A minibinder against a NUDIX hydrolase-like protein

The starting design, a 94-residue minibinder, lay with its third and fifth helices across a largely acidic surface of its target, a NUDIX hydrolase-like protein from Pseudomonadota. Every statement about binding here comes from a predicted interface, with structures and outcomes alike computed rather than measured.

Target: MNIWRPRQNIEVKALGLVWRDGLLLASEICRDDGTVDGVRPLGGRVEFGETWCDALVREFREELGVVVEVVGTPMVLENIYMHQGMVGHEVAFVCDVTFPADAYVSEGPIEYFEDNGDKCLARWYDVAQLDCGALELYPTGLKTQLRERSQST

Starting design: GREELREELRRIIEEFAREAGMEERLEEVMSFVDEMPPSQQEVLLEALRELRELGVDPREAMEGLSGAKSATHMVRNIMKLLRRLKKEQEEERQ

Structure prediction before any mutation:
Amino acid sequence: MNIWRPRQNIEVKALGLVWRDGLLLASEICRDDGTVDGVRPLGGRVEFGETWCDALVREFREELGVVVEVVGTPMVLENIYMHQGMVGHEVAFVCDVTFPADAYVSEGPIEYFEDNGDKCLARWYDVAQLDCGALELYPTGLKTQLRERSQST
Amino acid sequence: GREELREELRRIIEEFAREAGMEERLEEVMSFVDEMPPSQQEVLLEALRELRELGVDPREAMEGLSGAKSATHMVRNIMKLLRRLKKEQEEERQ
Repeated sequence: MNIWRPRQNIEVKALGLVWRDGLLLASEICRDDGTVDGVRPLGGRVEFGETWCDALVREFREELGVVVEVVGTPMVLENIYMHQGMVGHEVAFVCDVTFPADAYVSEGPIEYFEDNGDKCLARWYDVAQLDCGALELYPTGLKTQLRERSQST
Repeated sequence: GREELREELRRIIEEFAREAGMEERLEEVMSFVDEMPPSQQEVLLEALRELRELGVDPREAMEGLSGAKSATHMVRNIMKLLRRLKKEQEEERQ
């Protein structure tokens, strides 16, 4: 059983939006019983002395072995949330990134490993089908921000 | 290009394997390397060169390479090792 709990501090996160054929790459977030609670874009913590942009490039290099290009300007979401009885608090920079043309070209799931050795599973999702009852898109509010972005630009 | 990149990877991995006394693992490691697209191979090569510059224990490098369950896991293992050594070097400077 993979058990994760929010750290008890305010964290800064950098999350990358990878698109393929209109689908968003996102990884599973599981409840304590192993069922999937929702999905979120890939990325991680911004470390001391690091910009959010450098953190994005570093996280994808480390977790997926690819050098991404960060595209455009980030959305910023403040996220105070509850996971399995504990409060989490983060500020997330969320930005489009592109993979090298030769990397992860198939539409199948991507298996990767977190620092603790746990296997993670990322899949390609139709955002329109998220936050509709079955799977949540995290951080909360991201779907709304994406919709507003596409309507205003 | 691609053949040159693969040969550079084989060369540096073989050096680590020889130094670690783990040459029997070389072909297993190269089978994962051959699964990588060139963009991933470049990331691995750069990381292995950085490990060499930082003076990594060759056995640790080979354990990360040969202990991998997939091509992506191999890169991840090497990146984790690289991060640890960079942090250790920074602490020694203080």

In and just before the binder's third helix, Pro37, Ser39, Gln40 and Val43 met the target loops around Gly65 and Asp102, while Glu46 and Glu50 paired with target Arg61. On the fifth helix, Thr72 and His73 rested on a target strand, Met79 lay against target Arg61 and Glu62, and Arg76 and Arg83 reached into a cluster of carboxylates. Each candidate was made from, and compared with, the best design so far, called the template.

1. With Val75→Leu and Arg83→Gln, computed binding went down sharply. Leu75 kept the contact with target Gly65, but Gln83 merely rested against target Glu62, where arginine had formed salt bridges with both Glu47 and Glu62. The missing charge was a likely cause, although the bulkier leucine may have contributed.

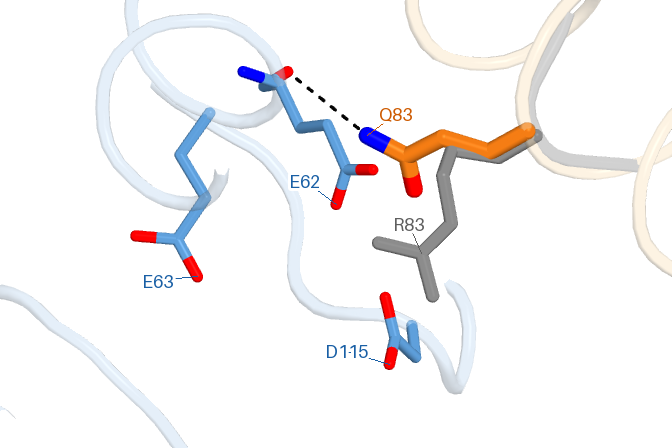
Arg83→Gln near target Glu62, Glu63 and Asp115, with the old binder laid onto the new pose, the old side chain gray, the new one orange and target residues blue. These views use one predicted model apiece and draw its polar contacts as dashes; the text goes by what most predictions agree on, which may be fewer bonds.

2. Thr72→Met with Met79→Asn was predicted to impair binding. Met72 still touched target Leu64 but lost threonine's hydrogen bond to Tyr104 and its contact with Tyr112. Asn79 hydrogen-bonded to the backbone of target Arg61, apparently too little to offset the losses.

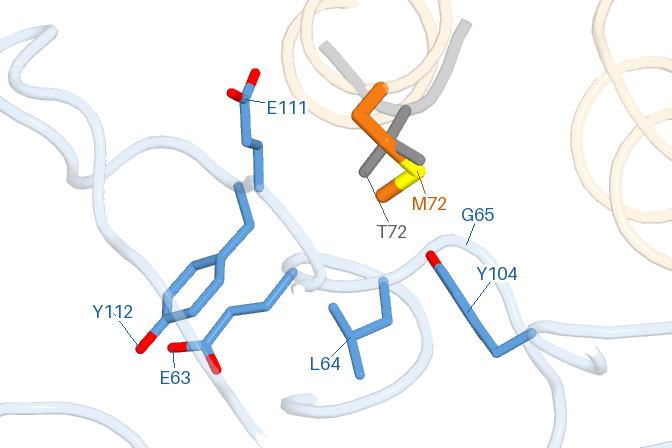
Thr72→Met among target Leu64, Tyr104, Glu111 and Tyr112.

3. The candidate carrying Glu50→Lys and Lys69→Met was predicted to bind more weakly. Met69 settled against target Phe113, but Lys50 put a positive charge beside target Arg61 in place of a salt bridge. That reversal probably outweighed the added packing.

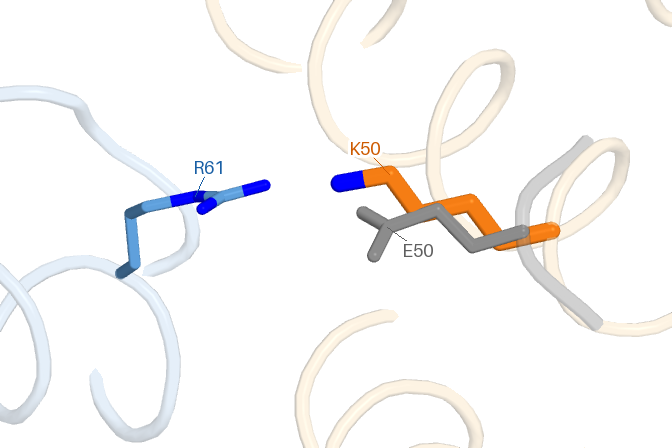
Glu50→Lys beside target Arg61.

4. Arg76→His and Arg83→His together lowered computed binding. His76 found a backbone hydrogen bond to target Glu62 but gave up the salt bridges to Glu63 and Asp115, and His83 hardly reached the target. Histidine, shorter than arginine and mostly neutral, seemed poorly matched to these carboxylates.

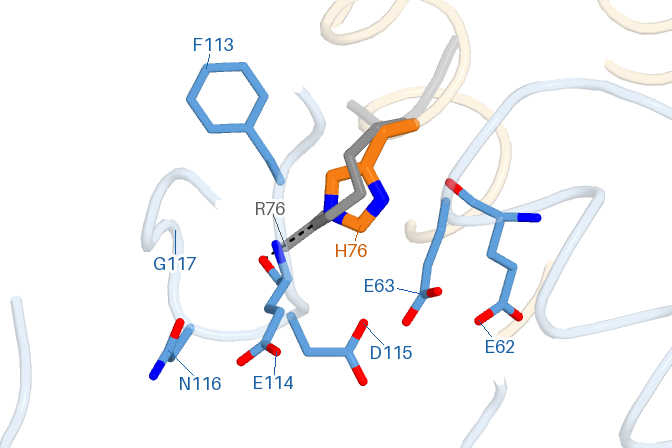
Arg76→His near target Glu62, Glu63, Phe113 and Asp115.

5. Met62→Ile with Lys80→Ile was predicted to improve binding, and this candidate became the template. Binder position 62 had no persistent contact with the target before or after, while Ile80 lost lysine's hydrogen bond to the backbone of target Asp115 and only grazed that residue. These contacts did not explain the gain.

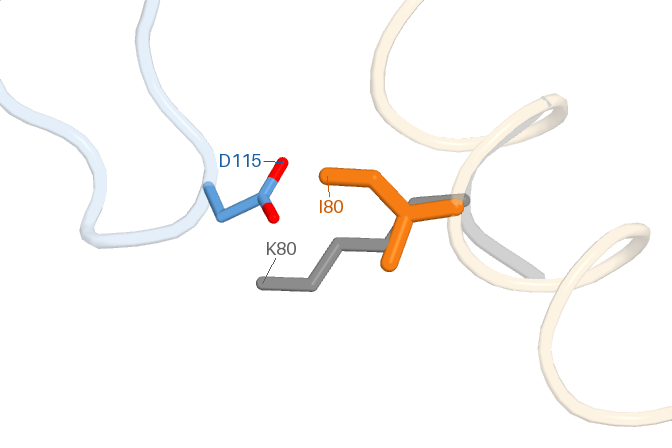
Lys80→Ile beside target Asp115.

6. Computed binding fell with Pro38→His and Met79→Gln. Each added a hydrogen bond, the His38 backbone to target Asp102 and Gln79 to target Arg61, but binder Glu50 and Arg76 lost salt bridges to target Arg61 and Glu62, respectively. The new bonds may have come at the expense of more useful charge pairs.

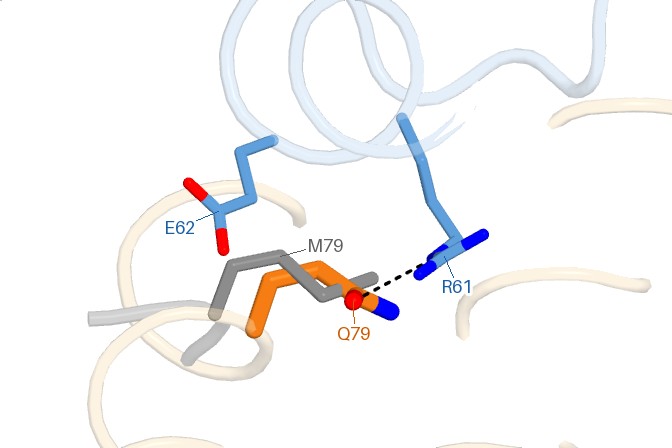
Met79→Gln next to target Arg61 and Glu62.

7. Val43→Arg and Arg76→Lys gave a candidate predicted to bind far more weakly, with no reliable placement on the target. In the template, Val43 sat against target Gly65, and Arg76 bridged target Glu62 and Asp115 while hydrogen-bonding to the Phe113 backbone. Lysine may not have sustained that network, or arginine may have been too large for valine's site.

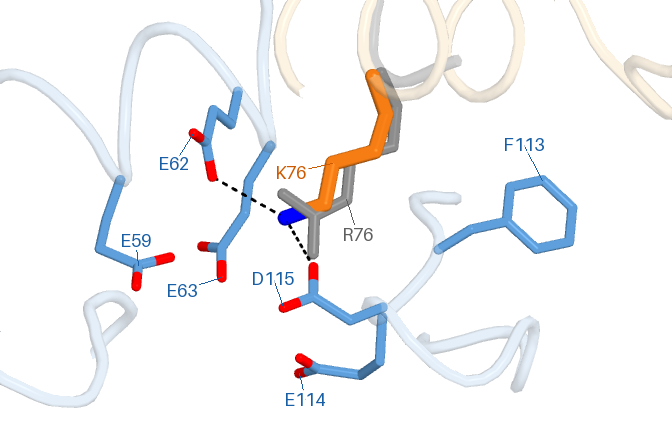
Arg76→Lys with target Glu62, Glu63, Phe113 and Asp115.

8. Gln40→Asp with Arg76→Tyr was predicted to impair binding severely, and the pose became uncertain. Gln40 had hydrogen-bonded to target Tyr104 and the Leu64 backbone, and Arg76 had supplied salt bridges. Adding a negative charge while removing a positive one plausibly worked against an acidic surface.

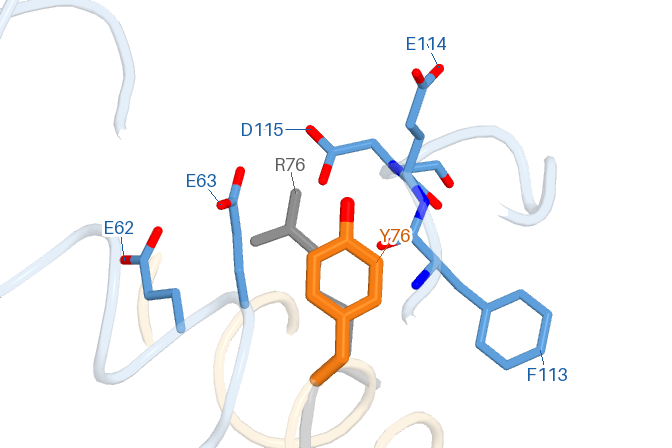
Arg76→Tyr, laid onto the earlier design's pose, near target Glu62, Glu63, Phe113 and Asp115.

9. The candidate with Pro37→Phe and Arg83→Lys was predicted to bind more tightly, and both substitutions entered the template. Proline had touched only target Asp102, whereas the phenyl ring also covered Val66, Ala103 and Tyr104. Lys83 preserved the salt bridges to target Glu47 and Glu62. Elsewhere, binder Thr72 moved its hydrogen bond from target Tyr104 to the Glu111 backbone, and binder Arg76 traded its salt bridge with target Asp115 for one with Glu63. The broader packing was an attractive explanation, but neither substitution was tried alone.

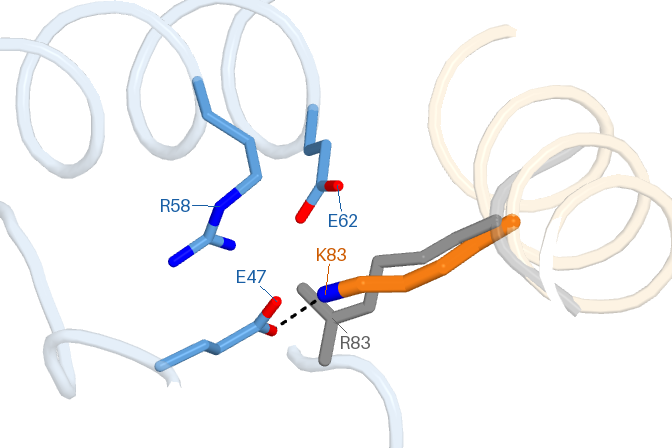
Arg83→Lys among target Glu47, Arg58 and Glu62.

10. After Thr72→His and Arg76→Leu, computed binding dropped steeply. His72 left target Glu111 and Tyr112 for Tyr104. Leu76 still lay against target Phe113 and Glu114 but could not pair with Glu62 or Glu63, and binder Lys83 also lost its bridge to target Glu62. Packing apparently could not replace the charged network.

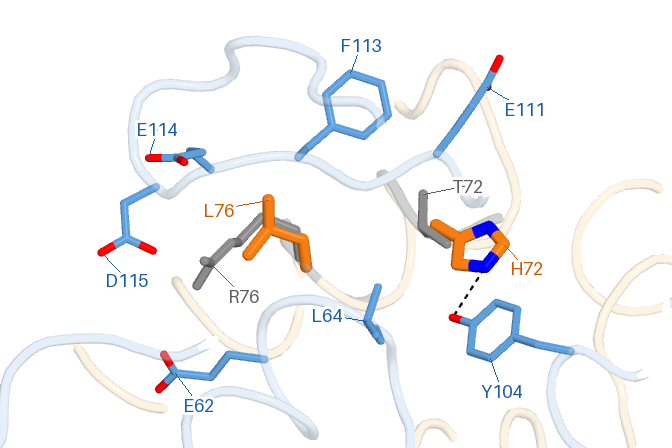
Arg76→Leu and Thr72→His with target Glu62, Tyr104, Glu111, Phe113 and Glu114.

11. Ser39→Tyr and Lys83→Ala were predicted to weaken binding greatly, leaving no trustworthy pose. Ser39 had nestled against target Pro100 and held Asp102 through both backbone and side chain, an arrangement that tyrosine might crowd. Alanine also removed the charge that had paired with target Glu47 and Glu62, so either substitution could have been responsible.

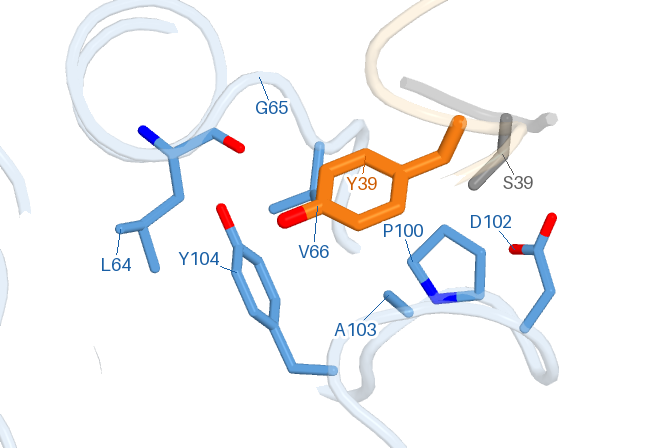
Ser39→Tyr, laid onto the earlier design's pose, near target Val66, Pro100 and Asp102.

12. With Phe37→Tyr and Leu82→Phe, the binder was predicted to bind much more weakly. Tyr37 gained a hydrogen bond to the backbone of target Tyr104 but lost contact with Val66. Leu82 had only brushed target Arg61, and Phe82 made no lasting contact. The salt bridge between binder Glu50 and target Arg61 also disappeared, suggesting a disturbance beyond the substituted sites.

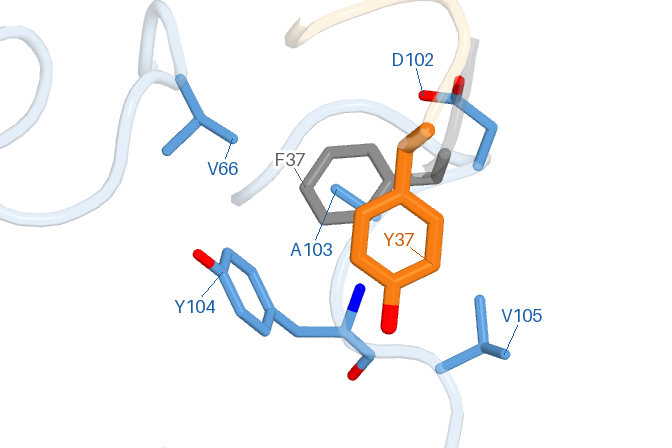
Phe37→Tyr beside target Val66, Asp102, Ala103 and Tyr104.

13. Ser39→Gln with His73→Ile sent computed binding far down, and the binder could not be placed with confidence. The longer glutamine may have upset serine's close hydrogen bonding to target Asp102, while branched isoleucine may have fitted target Phe113 less well than the flat histidine ring.

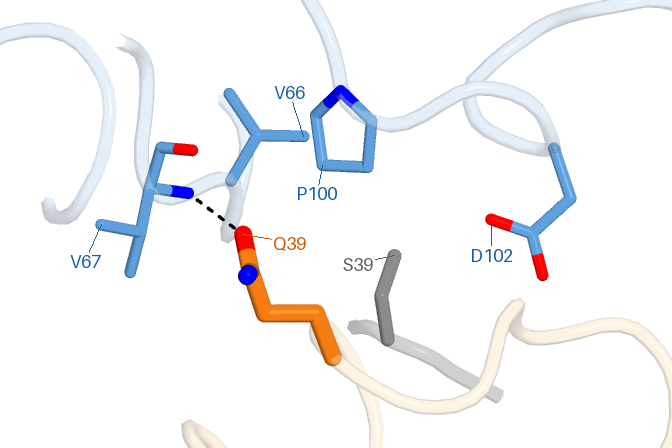
Ser39→Gln near target Val66, Val67, Pro100 and Asp102.

14. Phe37→Tyr, now with Glu46→Gln, was predicted to impair binding. Tyr37 again exchanged contact with target Val66 for a hydrogen bond to the Tyr104 backbone, and neutral Gln46 lost the salt bridge to target Arg61. Both tyrosine candidates thus hinted at a preference for phenylalanine, though each carried a second substitution.

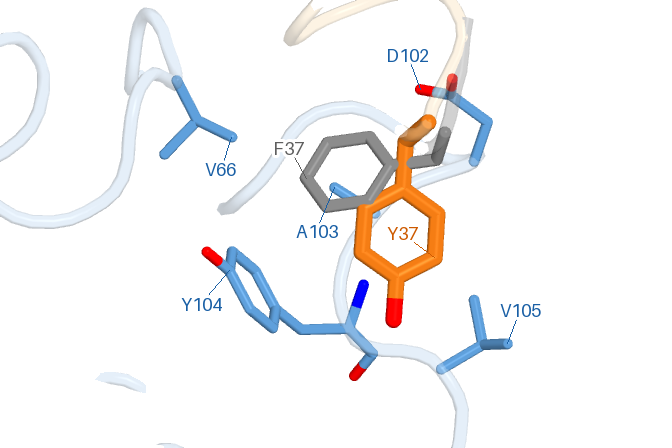
Phe37→Tyr with target Val66 and the stretch from Asp102 to Val105.

15. Computed binding went down with Ala17→Leu and Thr72→Pro. Binder position 17 had no regular target contact either way. Pro72, unable to donate a hydrogen bond, let go of the target's Glu111 backbone and scarcely met Tyr112, and binder Arg76 lost its salt bridges to target Glu62 and Glu63. Proline may have altered how the fifth helix sat.

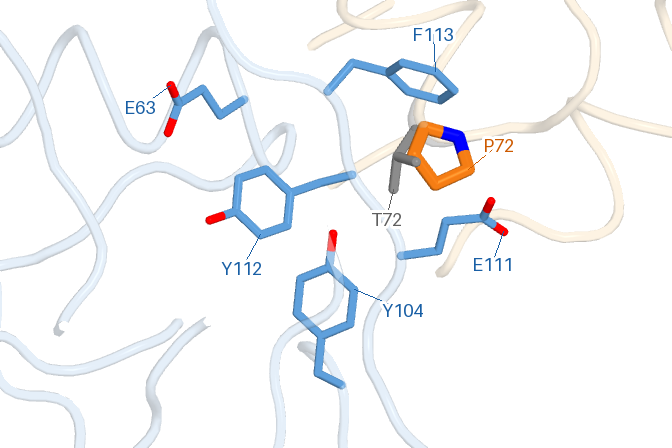
Thr72→Pro beside target Glu111, Tyr112 and Phe113.

16. Met79→Leu and Ile80→Lys produced a large fall in computed binding. Leu79 kept methionine's partners, target Arg61 and Glu62, and the restored Lys80 regained its hydrogen bond to the target's Asp115 backbone. Binder Arg76, however, now paired with target Asp115 instead of Glu62 and Glu63, a rearrangement that may have accounted for some of the loss.

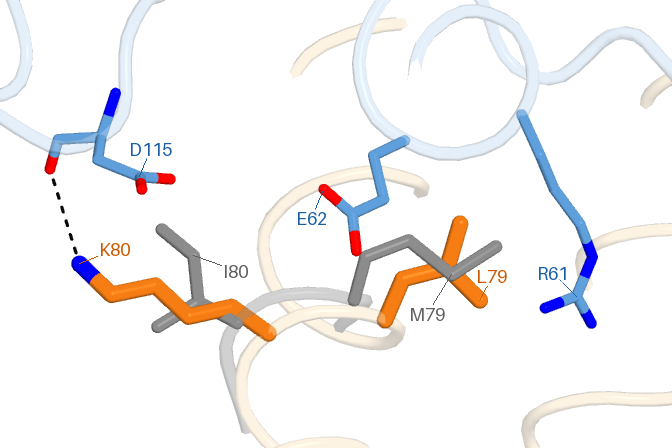
Met79→Leu and Ile80→Lys with target Arg61, Glu62 and Asp115.

17. The candidate bearing Ser39→His and Ala47→Tyr was predicted to bind far more weakly and had no dependable pose. Both substitutions put rings in place of small side chains, one beside target Pro100 and Asp102, the other just within reach of target Arg61. Crowding at either site was plausible.

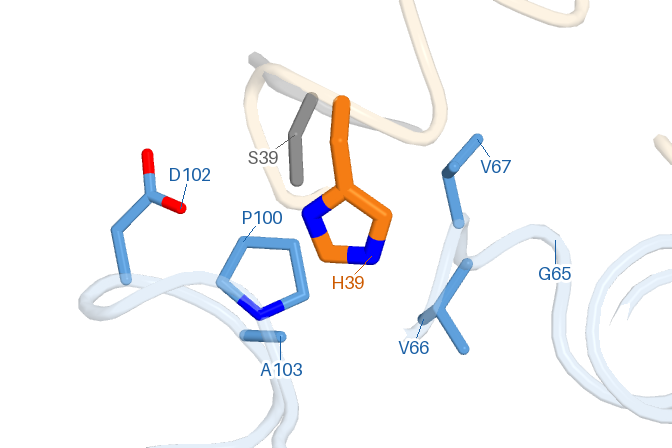
Ser39→His near target Val66, Pro100, Asp102 and Ala103.

The best design overall was candidate 9, which carried Pro37→Phe, Met62→Ile, Lys80→Ile and Arg83→Lys. It was predicted to bind far more tightly than the starting design, with a confidently modelled interface.

Final design: GREELREELRRIIEEFAREAGMEERLEEVMSFVDEMFPSQQEVLLEALRELRELGVDPREAIEGLSGAKSATHMVRNIMILLKRLKKEQEEERQ

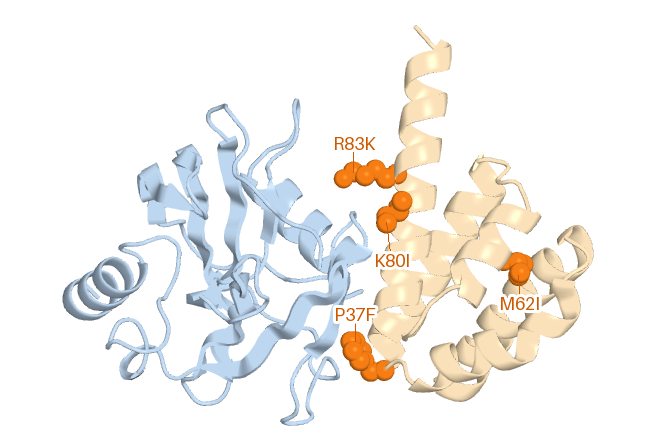
The whole final complex, with the target pale blue, the binder pale orange and the side chains that differ from the start as orange spheres.

Because substitutions came in pairs, the preferences at single positions remained inferences. Against the target loops, the predictions favored a binder with a nonpolar aromatic ring at 37, a small hydrogen-bonding serine at 39, and Gln40 and Val43 retained. They also favored acidic side chains at binder positions 46 and 50, facing target Arg61.

On the binder's fifth helix, they favored arginine at 76 for target Glu62 and Glu63, and a long, positively charged side chain at 83 for target Glu47 and Glu62. Around these, the binder's Thr72 supplied a hydrogen bond, and His73, Met79 and Ile80 supplied packing. The predictions argued against enlarging Ser39, replacing Arg76, or neutralizing or reversing the paired charges, and against accepting a new hydrogen bond when it cost existing salt bridges.